# Side-chain requirements for a minibinder against a DUF2087 protein

The site on this DUF2087 domain-containing protein from Actinomycetes poses a problem of shape and solvation. Much of it is helical and rich in alanine and leucine, which offer few directional interactions, while glutamates and arginines lie among them. A binder must fit the nonpolar surface without leaving those charges cut off from both water and a partner.

The target sequence is: MALGSSTSAEILAATGLAAPEAAPAIGRLLREGLVVPRGRGRLAVDEAALGAAAEIAGRRLREQAEAEQPDPGLRGYVRGTVLVRLPEDDDETRRAVLDHVAATTFEAGREYDERTVTDLLRPWCEGAAVDPVSLRRSLVDDGFLHRESGSYRLVSLVGPGSSS

The starting design is a three-helix minibinder of 73 residues: MSKKKRKNKKRIKELKKYMKYLLKGDSPDFKAEALLAHFLYRSFLEQGILSDEDKKEFEELFEKIRKKLEKNR

Folding the sequences together gives this model.
Amino acid sequence: MALGSSTSAEILAATGLAAPEAAPAIGRLLREGLVVPRGRGRLAVDEAALGAAAEIAGRRLREQAEAEQPDPGLRGYVRGTVLVRLPEDDDETRRAVLDHVAATTFEAGREYDERTVTDLLRPWCEGAAVDPVSLRRSLVDDGFLHRESGSYRLVSLVGPGSSS
Amino acid sequence: MSKKKRKNKKRIKELKKYMKYLLKGDSPDFKAEALLAHFLYRSFLEQGILSDEDKKEFEELFEKIRKKLEKNR
């Protein structure tokens, strides 16, 4: 019994793929030199294949991270319109994330009641990193929303029509 | 830890990273990439460099990959 190389049948059994599903994929691996024939229908991995796999993973993970969040300062915290994580021990990053949430969600010059604020924040919380009430509290505590007598407004450092 | 043992530990970590990428991403080449991961795992088994703990972790990752392959049929 040959150890250390795999027949097509062994690979199909391990992966659950049928032969017509696997054949184009095996063909691609052969064309790229990542898998080589070993004789008697056996296939083996090229010794350089691990480096190729690491490069593929690194590139694709970077591409996915960029697609999910183009702003590198928000990457890992904001994915589209969902808050993935809110840092507790990095004040600069925490403020950048909360600033983004506030600026994206609320209009300057508008007042909102508490229920409306919570409802507007709910989509950010679909990833369960934080609940909407806690996020609202964080936005007020860190100075991105101003609350007065049950009314909320965006704290804006630059108003509309500000001249440079 | 010897140089060979450190090198093998890095290689094992790299394969785990690759398999975790497969679970997170949507790749048009998923089937080919999953097959490559299996070939690499078989190579590591042949080289005898995997602890029982490593084997258990890889088998868990492959079960998740196999389910994703089934879903993508």

All structures and binding effects described here are predicted by computation, and none is measured at the bench. Each candidate carries one or more swaps, chosen by a script, and is compared with the parent, the best design up to that point. Swaps always refer to the binder.

## Helix 1 and the middle of helix 2

The first candidate, R11E, reverses the charge of a helix 1 residue that rests against target L50. Computed binding is essentially unchanged, and the starting design remains the parent. The glutamate still meets L50, and binder L36 picks up target A53. The L50 contact probably relies on the methylene groups that arginine and glutamate share.

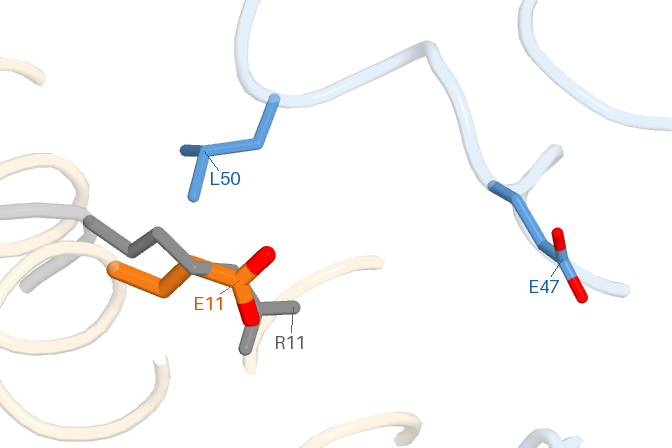
R11E beside target E47 and L50, with the old side chain in gray, the new one in orange and target residues in blue. These views use one predicted model apiece and draw its polar contacts as dashes; a bond that most other predictions lack is treated as absent in the text.

In helix 2, L35R replaces a leucine that lies against target I11, L17 and A25. The candidate scores far below the parent and is set aside. No reliable bound arrangement emerges, so its contacts are unknown. A likely cause is the cost of stripping water from a charged group among nonpolar neighbours.

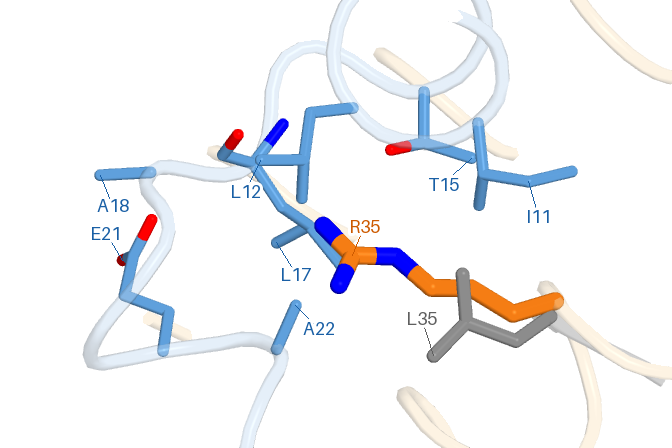
L35R laid onto the parent's pose, near target I11, T15, L17, E21 and A22.

One turn along, F39Q puts an amide in place of a ring surrounded by target I11, L29, V35, L43 and V45. Computed binding goes down sharply, and the swap is dropped. The binder cannot be placed with confidence, presumably because glutamine is too polar and too slender for this hydrophobic pocket.

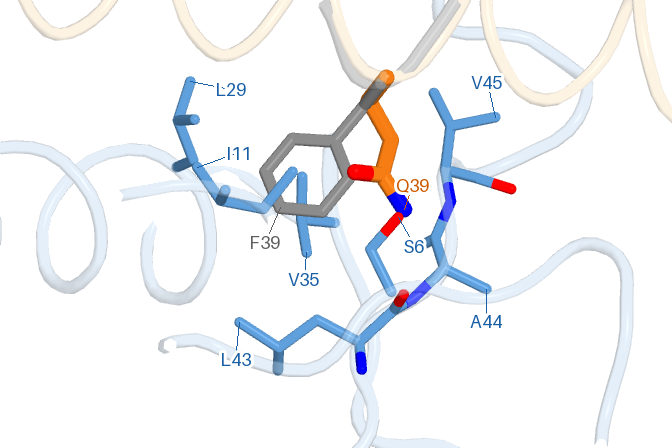
F39Q superimposed on the parent's pose, among target I11, L29, V35, L43 and V45.

L35F exchanges the leucine facing target I11, L17 and A25 for an aromatic residue. This candidate is a poorer predicted binder and is not kept. The ring retains those neighbours and adds target T15, A22 and I26, while binder R42 gains a hydrogen bond to target S6. These added contacts do not explain the loss, though the ring may crowd a space better suited to an aliphatic chain.

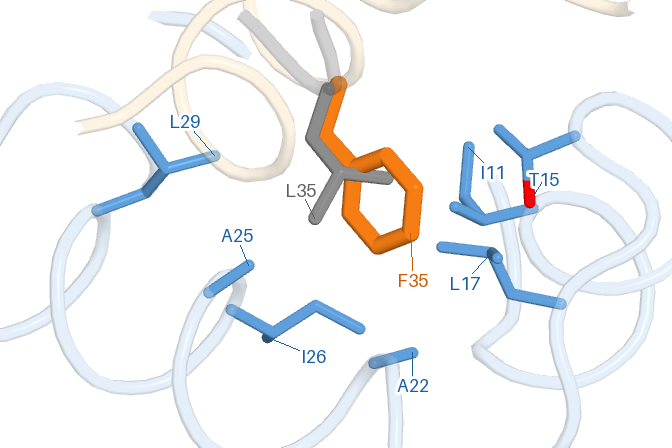
L35F with target I11, T15, L17, A22, A25 and I26.

## The C-terminus

R73L alters the binder's terminal arginine, which forms a salt bridge with target E21 and a hydrogen bond to the backbone of target G16. The predicted effect is negative, so arginine stays. Leucine still touches E21 but can make neither polar interaction, which probably accounts for the decline. Binder H38 also loses contact with target A14.

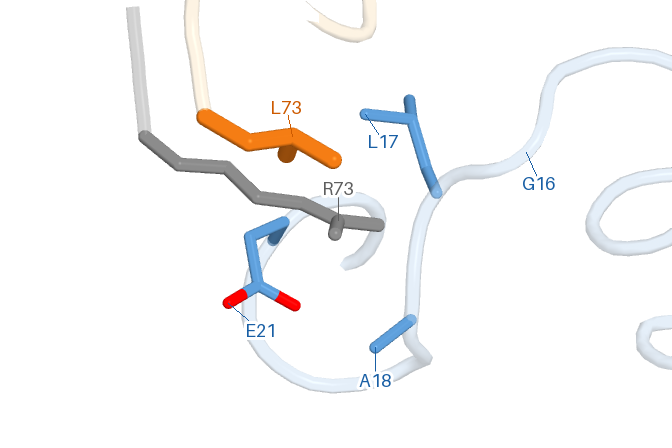
R73L near target G16, L17, A18 and E21.

## The face formed by helices 1 and 2

L36F enlarges a helix 2 residue that sits against target L29 and L34. The candidate is predicted to bind better and becomes the parent. Phenylalanine keeps both contacts and extends to target V45 and A49. Contacts on helix 1 change too: binder L15 and Y18 gain target L50, and Y18 gains target A54, while binder R11 leaves L50 and binder Y21 leaves target R60. A hydrophobic side chain with more reach than leucine may fill this space better and let the neighbouring helix settle differently.

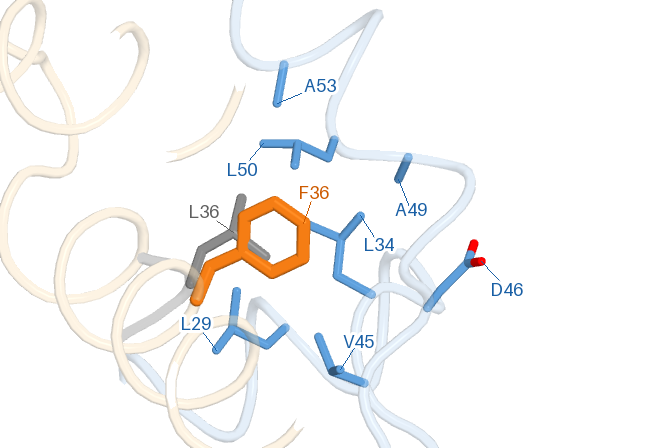
L36F among target L29, L34, V45, A49 and L50.

K10R exchanges one positive residue for another at a helix 1 position with no persistent target contact. The candidate scores about level with the parent and is not adopted. Arginine finds no lasting partner either, so the interface probably does not register the difference.

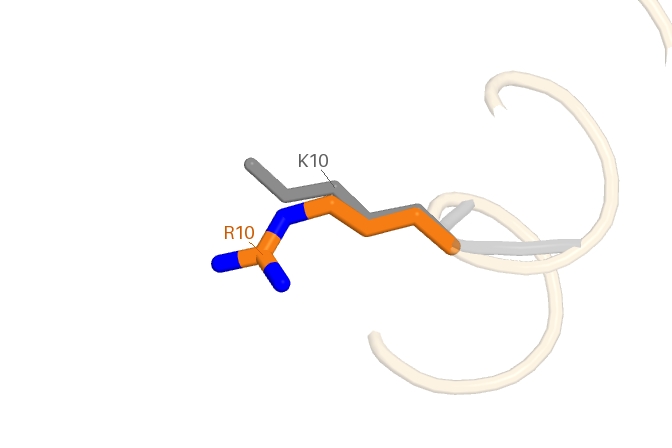
K10R, with no target residue near enough to be drawn.

The next candidate combines L15F, P28L and R66T. In the parent, binder L15 touches target L50, the loop residue P28 lies against target R60, and R66 in helix 3 meets target T15 and hydrogen-bonds to the backbone of target A14. Computed binding goes down, and none of the swaps is carried forward. The new F15 only grazes L50, and neither L28 nor T66 holds a stable contact. Each position gives something up, so the loss cannot be assigned to any one.

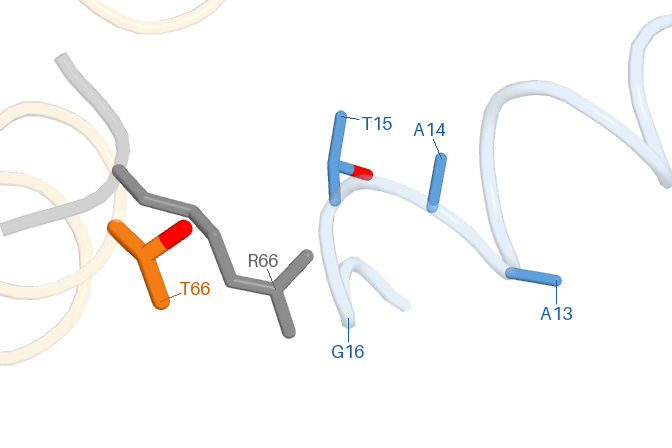
R66T beside target A13, A14, T15 and G16.

## Helix 2 and its preceding loop

F39T places a small, polar, branched residue where the parent's ring contacts target S6, I11, L29, V35, L43 and V45. It is predicted to bind far worse, and the parent stands. As with glutamine, no dependable complex results. Threonine would likely leave much of the pocket empty while bringing a hydroxyl into nonpolar surroundings.

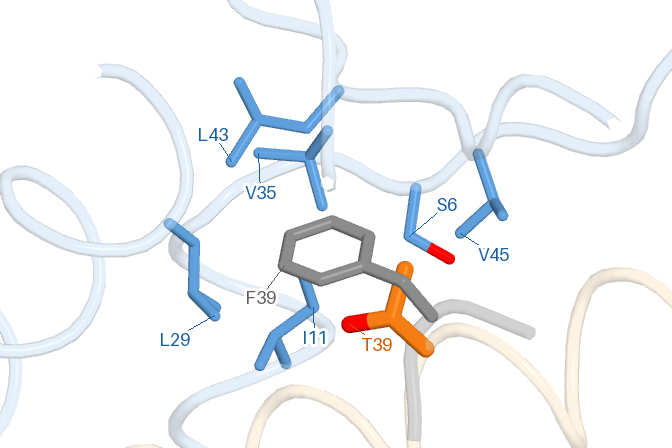
F39T with target S6, I11, L29, V35, L43 and V45.

D29L, E33H and F39Y arrive together. Binder D29 and E33 form salt bridges with target R28 and R60, respectively, and F39 occupies the pocket just described. The net predicted effect is neutral, and the parent is retained. Tyrosine keeps all the neighbours of phenylalanine, the new leucine touches R28 without pairing charges, and histidine has no steady partner. Binder R42 also loses its salt bridge to target E10. The preserved ring may matter more than these ion pairs, although opposing effects could be cancelling.

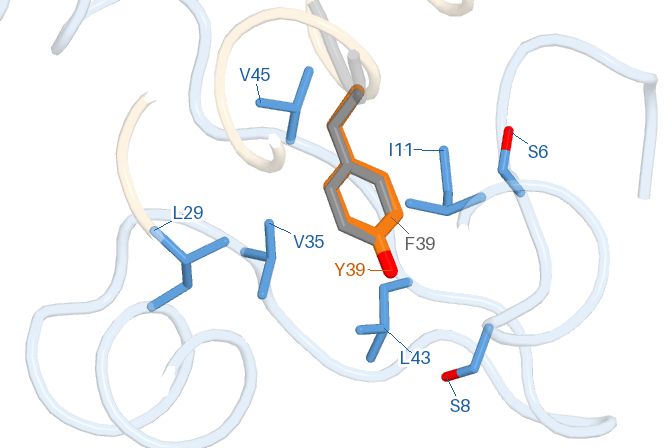
F39Y among target S6, I11, L29, V35, L43 and V45.

Another candidate redistributes hydrophobic bulk through L15I, F36V and L40W. Beforehand, binder L15 meets target L50, F36 covers target L29, L34, V45 and A49, and L40 rests on target V45, E47 and L50. The combination scores far below the parent and is discarded. Its placement is too uncertain to yield contacts. Valine may be too short and tryptophan too large, but the swaps are not tested separately.

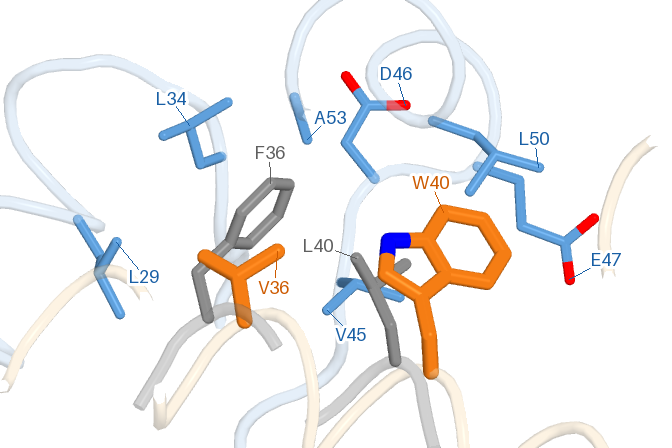
F36V and L40W near target L29, L34, V45, E47 and L50.

L35Y, H38Q and F39E all fall along one side of helix 2. Binder L35 touches target L17 and A25, H38 touches target I11, A14 and T15, and F39 fills its pocket. The result is a much poorer predicted binder, and the parent is unchanged. No credible binding geometry is found. Burying a carboxylate at position 39 is a plausible cause, and tyrosine may share the difficulty of phenylalanine at 35, but neither effect is isolated.

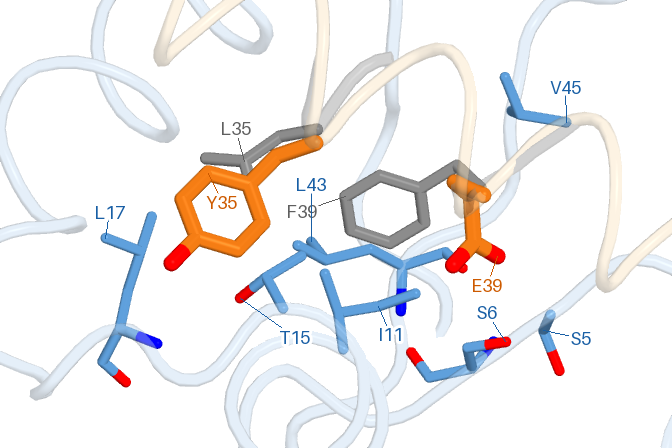
F39E and L35Y overlaid on the parent's pose, with target S6, I11, T15, L17, L43 and V45.

A32L, L35I and E46Q are spread along the same helix. In the parent, binder A32 touches target A25, L35 touches target L17 and A25, and E46 hydrogen-bonds to the backbone of target G4 and S5. Computed binding goes up, and this candidate becomes the parent, with all three swaps joining L36F.

The new L32 spans target A25, R28 and L29, while I35 meets target L17, A22 and L29. Binder Q46 rests on G4 and keeps the bond to S5. Elsewhere, binder K31 gains target L17, and H38 gains a hydrogen bond to the backbone of target A14. Fuller nonpolar coverage around target L29 is a reasonable explanation, though no single swap can take the credit.

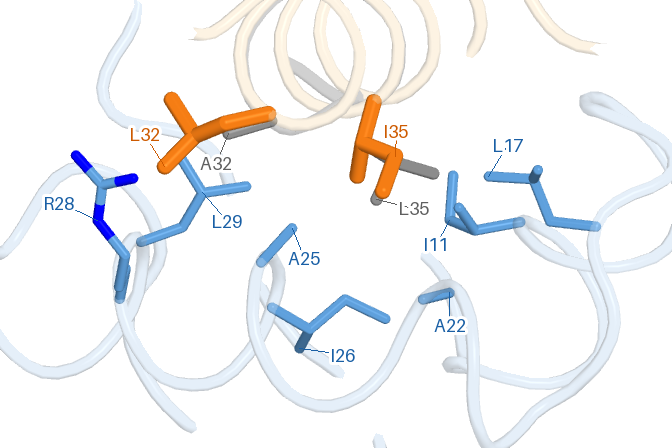
L35I and A32L with target L17, A22, A25, R28 and L29.

F39I substitutes an aliphatic side chain for the ring that contacts target S6, I11, L29, V35, L43 and V45. The predicted effect is strongly negative, so phenylalanine stays. Isoleucine reaches only I11 and V45, and binder H38 loses its backbone hydrogen bond to target A14. New contacts elsewhere, such as binder F62 on A14, do not compensate. Hydrophobicity alone thus appears insufficient, and the pocket seems to need the length and flat shape of a ring.

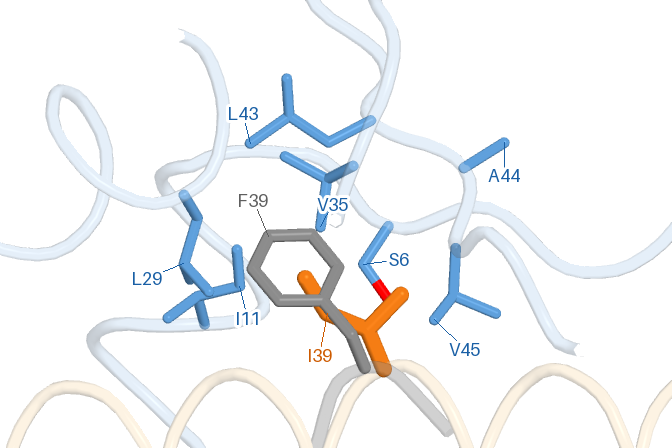
F39I among target S6, I11, L29, V35, L43 and V45.

## Contacts around target A14 and across the binding face

H38Q replaces a histidine that lies against target A14 and T15 and hydrogen-bonds to the A14 backbone. Computed binding hardly moves, and the parent keeps its histidine. Glutamine lacks the hydrogen bond but preserves both neighbours and adds target I11. The extra packing may offset the bond, or the bond may contribute little.

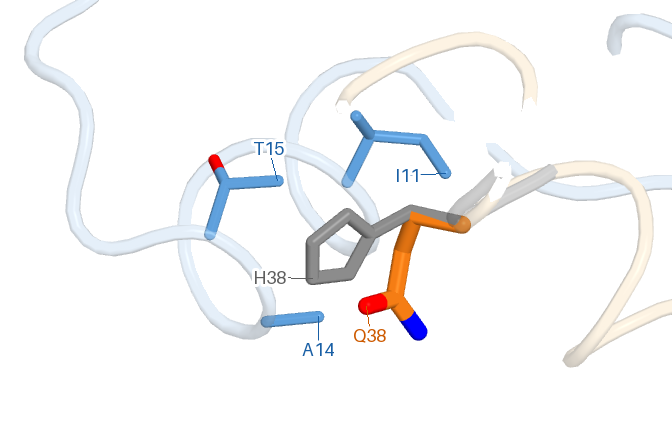
H38Q beside target I11, A14 and T15.

S27M, F36M and R66N affect the loop, helix 2 and helix 3. Binder S27 only brushes target R60, F36 contacts target L29, L34, V45 and A49, and R66 engages target T15 and the A14 backbone. The candidate is predicted to bind about as well as the parent and does not replace it. The new M27 lies against target A57 and R60, M36 keeps only L29 and L34, and N66 reproduces the arginine's contacts. Among other losses, binder E33 gives up its salt bridge to R60. Added loop packing may balance these changes, or methionine may itself be an adequate filler at 36.

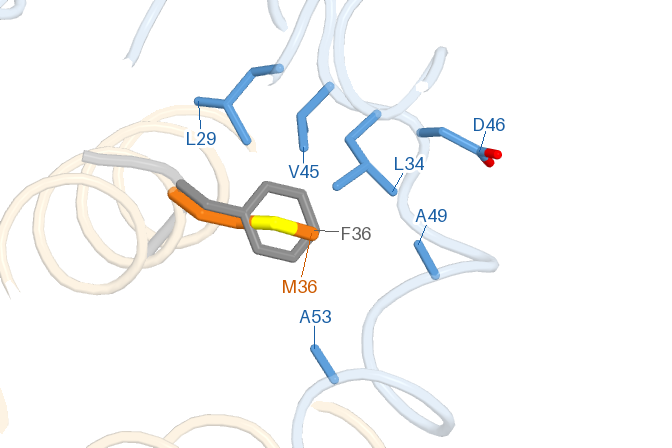
F36M with target L29, L34, V45, A49 and A53.

## The interface as a whole

The best design overall carries A32L, L35I, L36F and E46Q. It scores far above the starting design, and its interface is modelled with confidence.

Its sequence is: MSKKKRKNKKRIKELKKYMKYLLKGDSPDFKLEAIFAHFLYRSFLQQGILSDEDKKEFEELFEKIRKKLEKNR

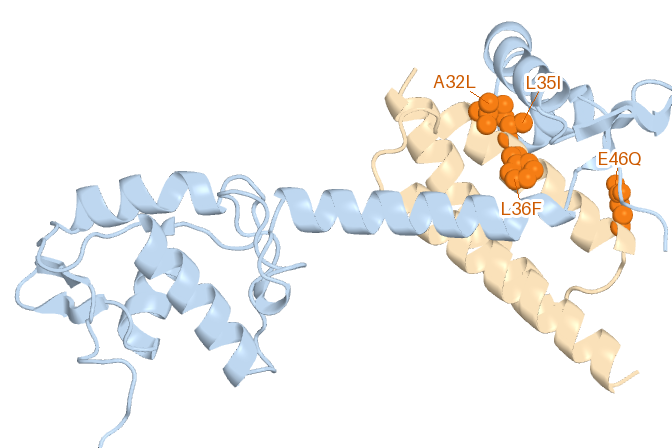
The whole final complex, with the target in pale blue, the binder in pale orange and side chains that differ from the start as orange spheres.

The predictions favor a binder whose helix 2 presents a closely fitted hydrophobic face, anchored by an aromatic residue at position 39 in the pocket of target I11, L29, V35, L43 and V45. Phenylalanine serves there, and tyrosine appears tolerated in the one combination tried. Position 36 favors phenylalanine over leucine, with methionine a possible alternative. Position 35 suits a medium aliphatic residue, and isoleucine there does well alongside leucine at 32 and glutamine at 46.

Around this core, the modelled complex places binder L15, Y18, Y21 and L40 along the target helix that includes L50 and A57. The predictions also favor keeping arginine at 73, where it pairs with target E21. Binder positions 10, 11 and 38 accept the polar alternatives tried.

The changes to avoid are nonaromatic residues at 39, charge or aromatic bulk at 35, and a nonpolar replacement at 73. Also disfavored, though only as combinations, are shrinking 36 while enlarging 40 with isoleucine at 15, and giving up the contacts at 15, 28 and 66 together.